Q: What is the target, and where does the binder meet it?

A: It is a Cro/C1-type helix-turn-helix DNA-binding domain-containing protein from Nocardia. The site centres on the end of a helix and the loop after it, with neighbouring helices contributing. All structures and changes in binding here come from computational prediction, not laboratory measurement.

Q: The target sequence is: MVLRMDHLDEMVAKRVQHVLAKRGVALNDLVKHTGMPAAVLRRRLAAQGSFTLCELARIAAFAGCRTAELIPQTGRR

The starting antibody Fv is: VH: QVQLVQSGAEVKKPGSSVKVSCKASGGTFSDNAFSWVRQAPGQGLEWMGSINLIFDIINYAQKFQGRVTITADESTSTAYMELSSLRSEDTAVYYCARVKIGRFDHWGQGTLVTVSS VL: DIQMTQSPSSVSASVGDRVTITCRASQGVGNFLNWYQQKPGKAPKLLIYATDKLQSGVPSRFSGSGSGTDFTLTISSLQPEDFATYYCQQGLTRSTFGQGTKVEIK

Co-folded model of the target and the binder:
């Protein structure tokens, strides 16, 4: 297996960070608008556990982007 | 309440560099993002770039890429913008502003930079 | 970059008039559209954010509307302190400002 789950988690976390950075979003803003506890968000953003699709959808709705923009394109050459 | 205080006016020669400071107070500095916006005399507002201290990510406007450097010093709660290779058309008031969810809700008082021979 | 075009460039109006300023984006910006007021020699001041939300301390005579690419700032009854230049700004990506609309006394 060439692609590991923690590598995917890193790619997702970086995509989330870049989208949030463009908006000047603080962690407390994200906690407030997604309902995710700060400790959970810190772990997800550090690639220590995978975001769920529900979590990504909440983040995307808040950030004004599509959920698909937070997910890396898989397996394509 | 966040307050942003900028360094004083500067007069520069073409080809030199300028570094403008923006000291933040009222709140936690590292929980914020800051942008730099300039305004030439009689002209509109022009975004130069931003630093997001939450994620340590810096973005530059394409026009200024390669000439602008944005930094921050957390120990002094101060953001900096340095513009190199100055030209007369860089004469402007330079503002720092706090970025909150895409908007600039607090602004510094502005720093006039005059570039002349 | 997303281009922001304001209209009109200037408005000559009397106290009590309704003033409407429009802003068009070259592509959709969602609700990441903000409005600022700037008086001579002063920094801009945020008035409206997220298209239609009033910043704290801003009088209710200011309102915003629009969606996608077309946005409007309205001053329902112009006051003497409202003579200023107004800017729209998109906050979606690599922020850009409209060119400004100067509201002058008639």
């Amino acid at each position: 297996m060439v692609l590991r789950m923690d590598h995917l988690d890193e790619m997702v976390a970086k995509r989330v960070q870049h989208v949030l950075a463009k908006r000047g979003v603080a962690l407390n803003d994200l906690v407030k608008h997604t309902g995710m506890p700060a400790a959970v968000l810190r772990r997800r953003l550090a690639a220590q556990g995978s975001f769920t699709l529900c979590e990504l959808a909440r983040i995307a709705a808040f950030a004004g982007c599509r959920t698909a923009e937070l997910i890396p394109q898989t397996g394509r050459r | 309440q966040v307050q942003l205080v900028q360094s004083g006016a500067e007069v520069k020669k073409p080809g030199s560099s300028v570094k403008v400071s923006c000291k933040a107070s009222g709140g936690t500095f590292s929980d914020n993002a800051f942008s730099w916006v300039r305004q030439a005399p009689g002209q509109g507002l022009e975004w130069m770039g931003s630093i997001n201290l939450i994620f340590d990510i810096i973005n530059y406007a394409q026009k200024f890429q390669g000439r602008v450097t944005i930094t921050a010093d957390e120990s002094t709660s101060t953001a900096y913008m340095e513009l190199s290779s100055l030209r007369s058309e860089d004469t402007a008031v330079y503002y720092c502003a706090r970025v909150k969810i895409g908007r600039f809700d607090h602004w510094g008082q502005g720093t006039l930079v005059t570039v002349s021979s | 970059d997303i281009q922001m075009t304001q209209s009109p460039s200037s408005v000559s109006a009397s106290v009590g008039d309704r003033v409407t300023i429009t802003c068009r984006a070259s592509q959709g910006v969602g609700n990441f559209l903000n409005w600022y007021q700037q008086k001579p020699g002063k920094a801009p001041k945020l008035l409206i954010y997220a298209t239609d939300k009033l910043q704290s301390g801003v009088p209710s005579r200011f309102s915003g509307s629009g969606s996608g690419t077309d946005f409007t700032l309205t001053i329902s009854s112009l006051q003497p302190e409202d003579f200023a230049t107004y800017y729209c700004q998109q906050g979606l990506t690599r922020s850009t400002f409209g060119q400004g609309t100067k509201v002058e006394i008639k």

With each chain numbered sequentially, what does the starting interface look like?

A: Binder residues carry HC for heavy chain or LC for light chain, and unlabelled residues are the target's. In the second heavy-chain binding loop, HC Asn52, HC Phe55 and HC Ile57 cover the helix around Ala21, while HC Ile54 touches Ala26. In the third, HC Lys100 forms a salt bridge with Asp29, and HC Ile101 and HC Gly102 hydrogen-bond to Arg23, backbone to backbone. LC Phe32 and LC Leu92 also lie against Arg23.

Q: What happens on changing HC phenylalanine 55 to methionine?

A: The replacement is predicted to be very harmful, so the start remains the running best. The ring rests on Gln17, Leu20 and Ala21, whereas the methionine design has no reliably modelled placement. A flexible chain may be a poor substitute for a broad, rigid surface.

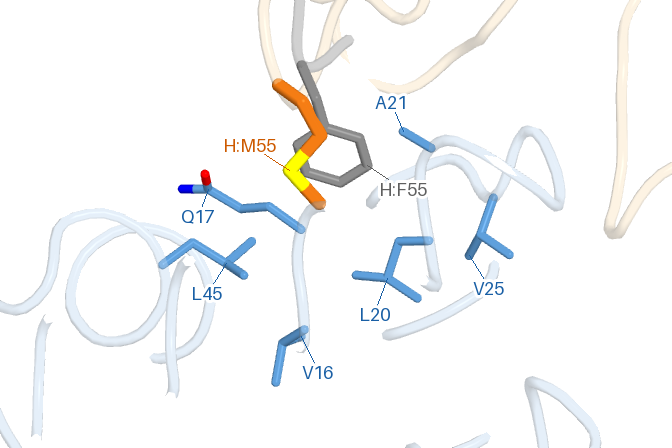
HC phenylalanine 55 to methionine near Gln17, Leu20 and Ala21, with the old side chain gray, the new one orange and target residues blue. These views use one predicted model apiece and draw its polar contacts as dashes; some don't hold up in repeat predictions, and the text doesn't count them.

Q: How about HC lysine 100 to alanine with HC glycine 102 to aspartate?

A: This pair is predicted to be harmful and is dropped. Its pose is uncertain, but alanine cannot keep the salt bridge to Asp29, and aspartate adds negative charge where glycine meets the Arg23 backbone. Either could be responsible.

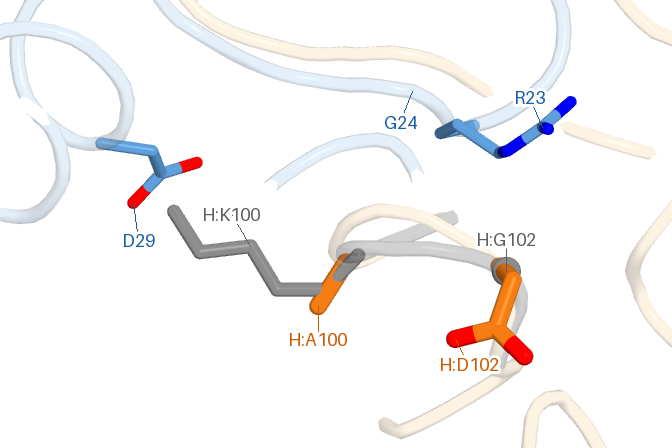
HC lysine 100 to alanine and HC glycine 102 to aspartate, overlaid on the earlier pose near Arg23 and Asp29.

Q: And HC valine 99 to phenylalanine with HC glycine 102 to serine?

A: Together they are predicted to be helpful, and this design becomes the running best. Valine only grazes Arg23 and Gly24, while the larger ring lies against Lys22, Arg23 and Gly24. HC Ser102 keeps the backbone bond to Arg23, and HC Ile101 gains one to Gly24. Fuller coverage of the helix end is a plausible reason, though neither replacement is tested alone.

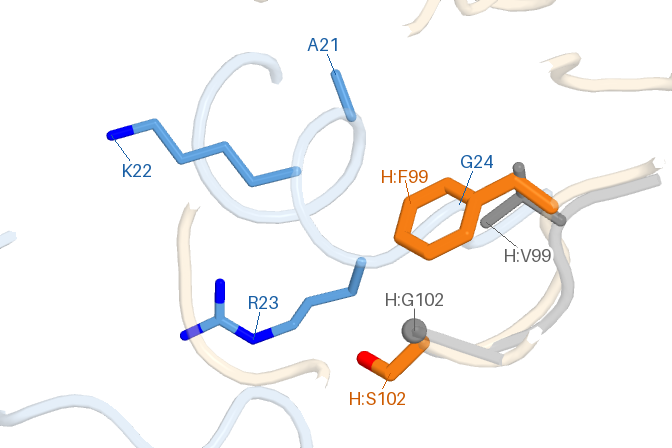
HC valine 99 to phenylalanine and HC glycine 102 to serine beside Lys22, Arg23 and Gly24.

Q: What comes of HC phenylalanine 99 to glutamate plus HC lysine 100 to histidine?

A: They are predicted to be harmful, leaving the running best unchanged. The binder adopts a different pose, in which HC Glu99 forms a salt bridge with Lys14 and HC His100 has no stable partner. The new charge pair apparently cannot make up for the ring's packing and the bridge to Asp29.

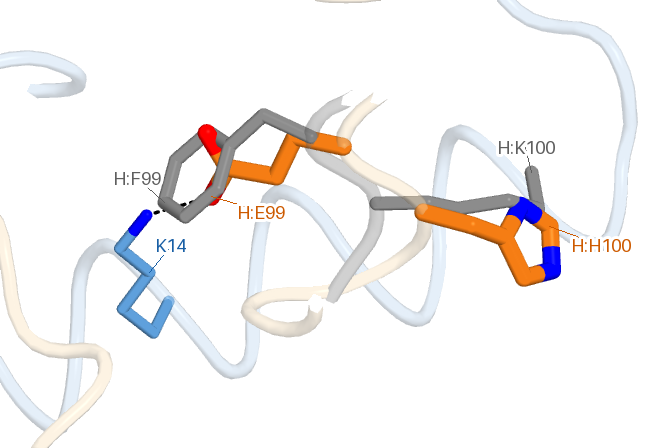
HC phenylalanine 99 to glutamate and HC lysine 100 to histidine near Lys14, with the old binder overlaid on the new pose.

Q: What about HC phenylalanine 99 to arginine?

A: That is predicted to be very harmful, so phenylalanine stays. No dependable pose emerges. The ring sits against Lys22 and Arg23, where another positive charge is probably unwelcome.

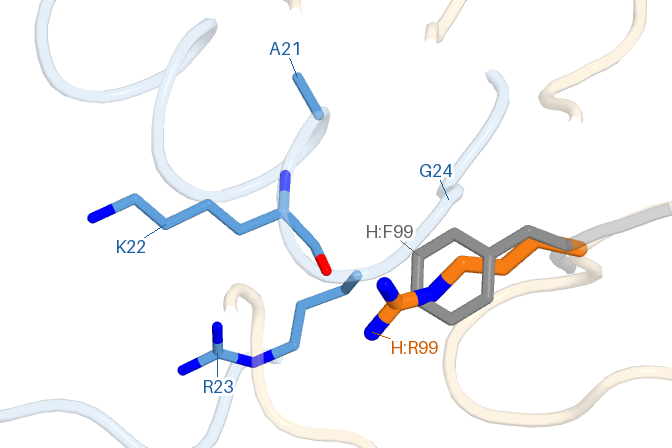
HC phenylalanine 99 to arginine, overlaid on the earlier pose by Lys22, Arg23 and Gly24.

Q: How does HC asparagine 52 to tyrosine fare with LC glycine 91 to serine?

A: The combination is predicted to be helpful, and both enter the running best. Where asparagine touches only Ala21, tyrosine spreads over Leu20, Ala21, Gly24 and Val25 and hydrogen-bonds to the Val25 backbone. HC Phe55 trades Leu20 and Ala21 for Leu45. LC Ser91 makes a backbone hydrogen bond to Arg23, which the glycine merely brushes. A ring with a polar tip seems suited to this mix of nonpolar surface and exposed backbone, but either replacement may contribute.

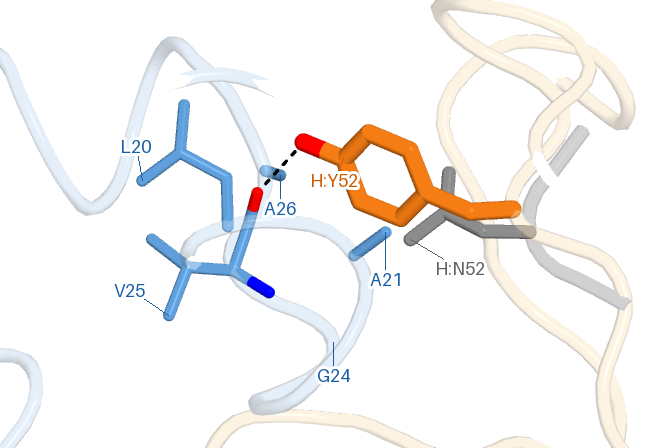
HC asparagine 52 to tyrosine among Leu20, Ala21, Gly24 and Val25.

Q: What does HC phenylalanine 55 to leucine do?

A: It is predicted to be very harmful and is not kept. The ring now spans Gln17, Leu27 and Leu45, but leucine reaches only Gln17. As with methionine, being hydrophobic seems insufficient without the ring's shape.

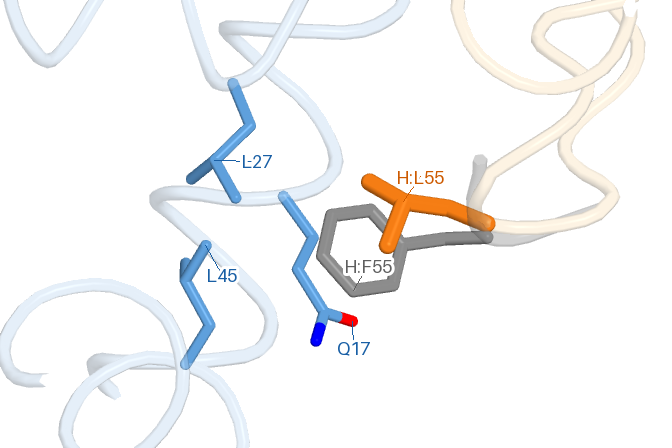
HC phenylalanine 55 to leucine with Gln17, Leu27 and Leu45.

Q: And HC asparagine 59 to glutamate with HC lysine 100 to asparagine?

A: These are predicted to be harmful, and the running best stands. HC Glu59 loses the asparagine's faint contact with Ala21 and Lys22, and HC Asn100 only skims Asp29 and its surroundings. HC Ser102 gains a hydrogen bond to Arg23, but the missing salt bridge may matter more, which would fit the earlier designs lacking this lysine.

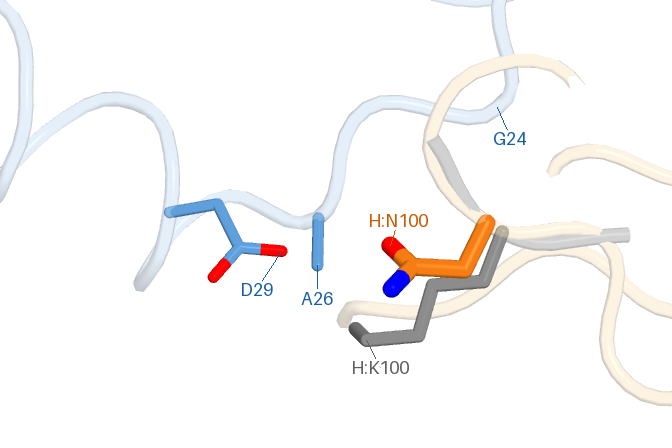
HC lysine 100 to asparagine near Gly24, Ala26 and Asp29.

Q: What about HC phenylalanine 55 to tyrosine with HC asparagine 59 to leucine?

A: The pair is predicted to be very harmful, so neither carries forward. HC Tyr55 leaves Leu27 and Leu45 for Leu20, Ala21 and Val25, and hydrogen-bonds to the Val25 backbone. HC Tyr52 loses that same bond, along with its packing against Leu20 and Val25, suggesting that the tyrosines compete for one spot. HC Leu59 hardly reaches Lys22, though it may share the blame.

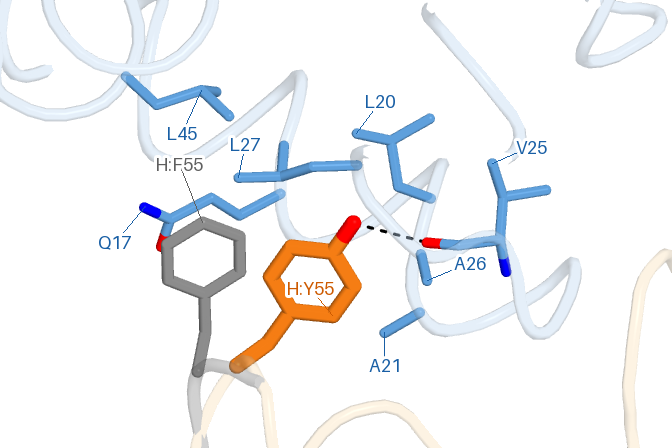
HC phenylalanine 55 to tyrosine amid Gln17, Leu20, Ala21, Val25, Leu27 and Leu45.

Q: What follows from HC serine 102 to isoleucine with LC phenylalanine 32 to leucine?

A: They are predicted to be very harmful and are set aside. In the running best, HC Ser102 bonds to the Arg23 backbone and LC Phe32 covers Arg23 and Gly64. The new design cannot be placed with confidence, so crowding by the branched isoleucine and loss of the ring are only possible explanations.

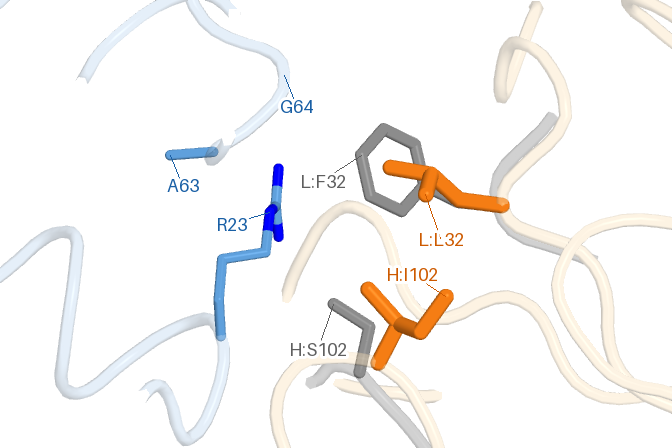
HC serine 102 to isoleucine and LC phenylalanine 32 to leucine, overlaid on the earlier pose near Arg23, Ala63 and Gly64.

Q: And HC isoleucine 54 to leucine?

A: This replacement is predicted to be helpful and joins the running best. Isoleucine rests on Ala26, while leucine makes no lasting contact with the target, so the contacts do not explain the gain.

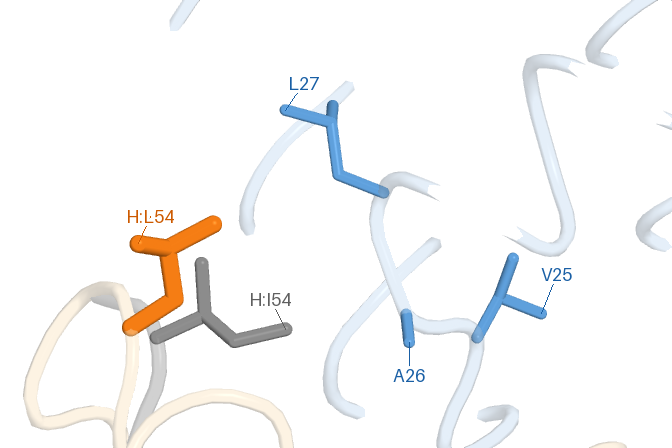
HC isoleucine 54 to leucine beside Val25, Ala26 and Leu27.

Q: How about HC serine 102 to glutamine with LC phenylalanine 32 to valine?

A: Predicted to be harmful, this pair is left behind. HC Gln102 keeps the backbone bond and adds packing against Arg23, but LC Val32 loses touch with the target, and LC Ser91 and LC Leu92 lose their backbone bonds to Arg23. Aromatic rings often stack on arginine, so LC Phe32 may hold it in position for those bonds.

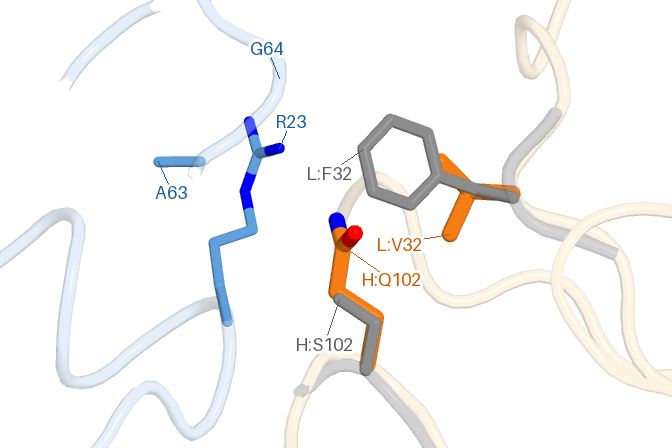
HC serine 102 to glutamine and LC phenylalanine 32 to valine around Arg23, Ala63 and Gly64.

Q: What is the effect of HC threonine 28 to serine?

A: It is predicted to be harmless, with no clear gain, so the running best keeps threonine. Neither side chain engages the target.

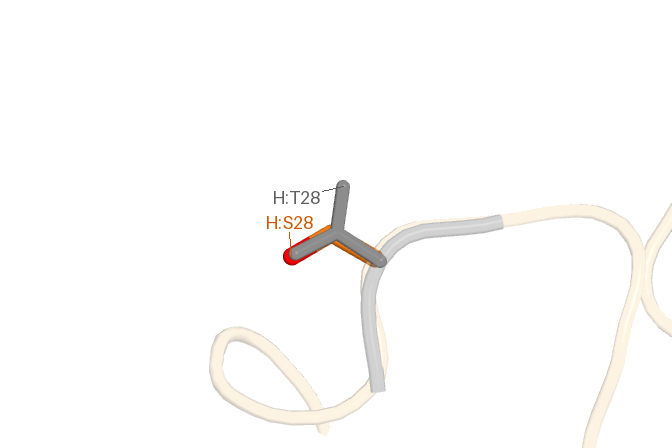
HC threonine 28 to serine, with no target residue near enough to draw.

Q: And LC leucine 92 to histidine?

A: That too is predicted to be harmless but essentially neutral, and leucine stays. Both residues hydrogen-bond to Arg23 through their backbone, which probably explains the tolerance.

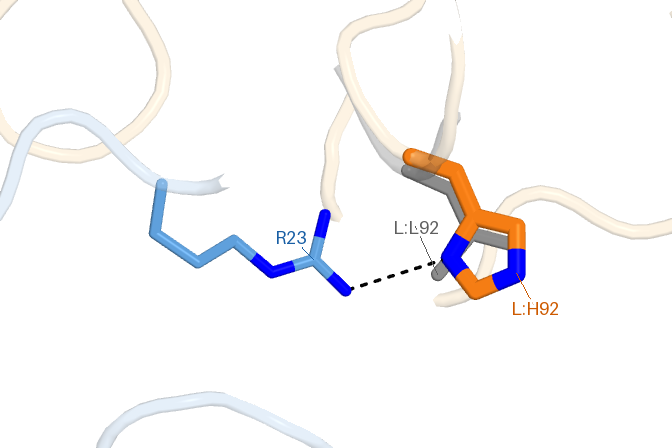
LC leucine 92 to histidine next to Arg23.

Q: What does HC isoleucine 57 to threonine do?

A: It is predicted to be harmful, so isoleucine remains. Isoleucine lies along Gln17, His18 and Ala21, whereas threonine retains only Ala21. HC Phe55 picks up Leu20, but HC Phe99 loses Lys22. The smaller, more polar side chain seems to cover too little of the helix.

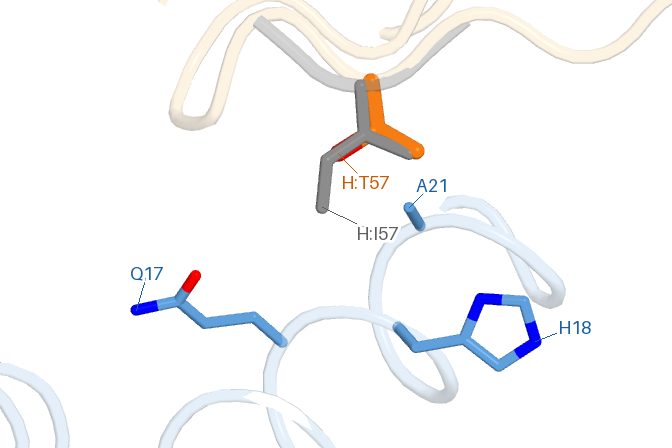
HC isoleucine 57 to threonine by Gln17, His18 and Ala21.

Q: What about HC tyrosine 52 to asparagine with LC leucine 92 to tyrosine?

A: Together they are predicted to be very harmful, and the running best holds. HC Asn52 touches only Ala21, giving up the wider packing and the bond to Val25. HC Phe55 returns to Leu20 and Ala21, HC Leu54 meets Ala26, and HC Phe99 loses Lys22. Since LC Tyr92 keeps its backbone bond to Arg23, losing HC Tyr52 is the likelier cause, though this design does not isolate it.

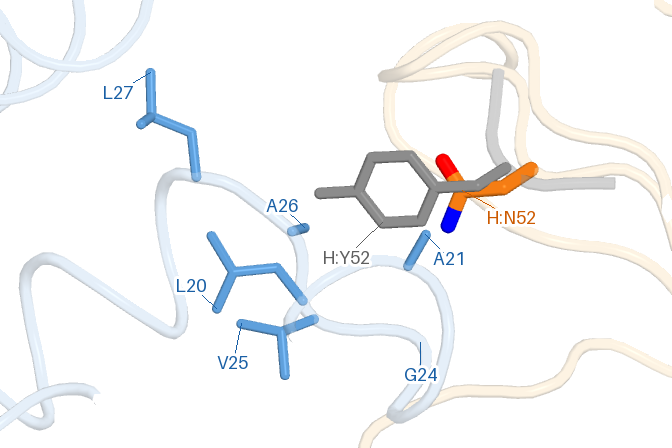
HC tyrosine 52 to asparagine near Leu20, Ala21, Gly24 and Val25.

Q: And HC tyrosine 52 to lysine, again with LC leucine 92 to tyrosine?

A: This is also predicted to be very harmful and is discarded. There is no trustworthy pose to read contacts from. A flexible, charged lysine plausibly suits the patch around Leu20 and Val25 less well than the ring, but the LC replacement could contribute.

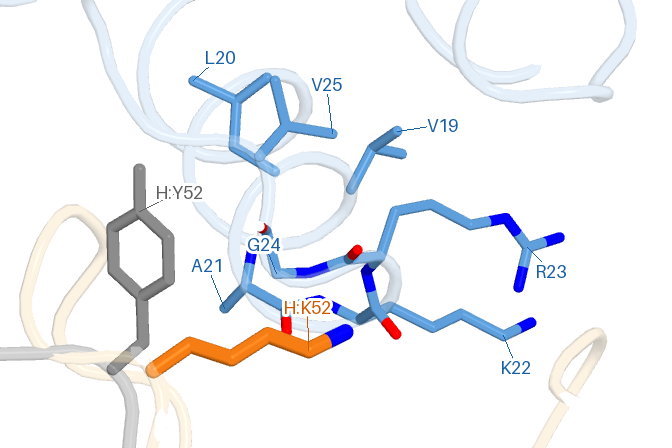
HC tyrosine 52 to lysine, overlaid on the earlier pose near Leu20, Ala21, Gly24 and Val25.

Q: Which design is best overall?

A: It is the one carrying HC Tyr52, HC Leu54, HC Phe99, HC Ser102 and LC Ser91. Its predicted binding is far better than the start's, and its interface is modelled with confidence.

Its sequence is: VH: QVQLVQSGAEVKKPGSSVKVSCKASGGTFSDNAFSWVRQAPGQGLEWMGSIYLLFDIINYAQKFQGRVTITADESTSTAYMELSSLRSEDTAVYYCARFKISRFDHWGQGTLVTVSS VL: DIQMTQSPSSVSASVGDRVTITCRASQGVGNFLNWYQQKPGKAPKLLIYATDKLQSGVPSRFSGSGSGTDFTLTISSLQPEDFATYYCQQSLTRSTFGQGTKVEIK

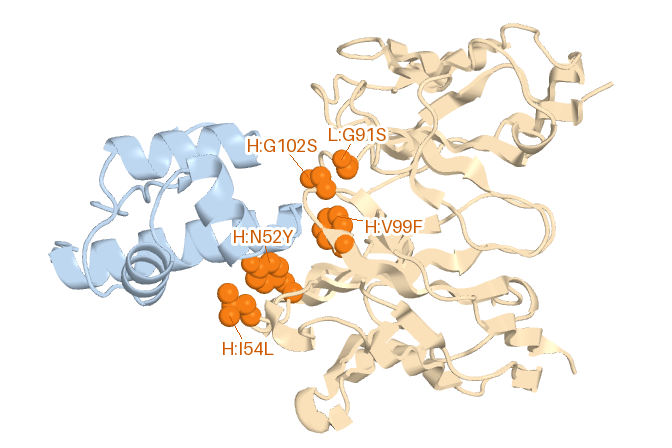
The whole final complex, with the target pale blue, the binder pale orange and side chains that differ from the start as orange spheres.

Q: What does this target want from a binder?

A: The predictions favor aromatic rings around the helix end and its loop: HC Tyr52 over Leu20 and Ala21 with a bond to the Val25 backbone, HC Phe55 against Gln17 and Leu45, and HC Phe99 across Lys22 to Gly24. They also favor nonpolar HC Ile57 along the helix, positive HC Lys100 facing Asp29 and, for unclear reasons, HC Leu54. Arg23 is the hub, held by the backbones of HC Ile101, HC Ser102, LC Ser91 and LC Leu92 and covered by LC Phe32.

They disfavor methionine or leucine at HC 55, arginine at HC 99 and threonine at HC 57. On the less direct evidence of paired replacements, they also argue against tyrosine at HC 55, glutamate at HC 99, side chains larger than serine at HC 102, and giving up HC Tyr52, HC Lys100 or LC Phe32.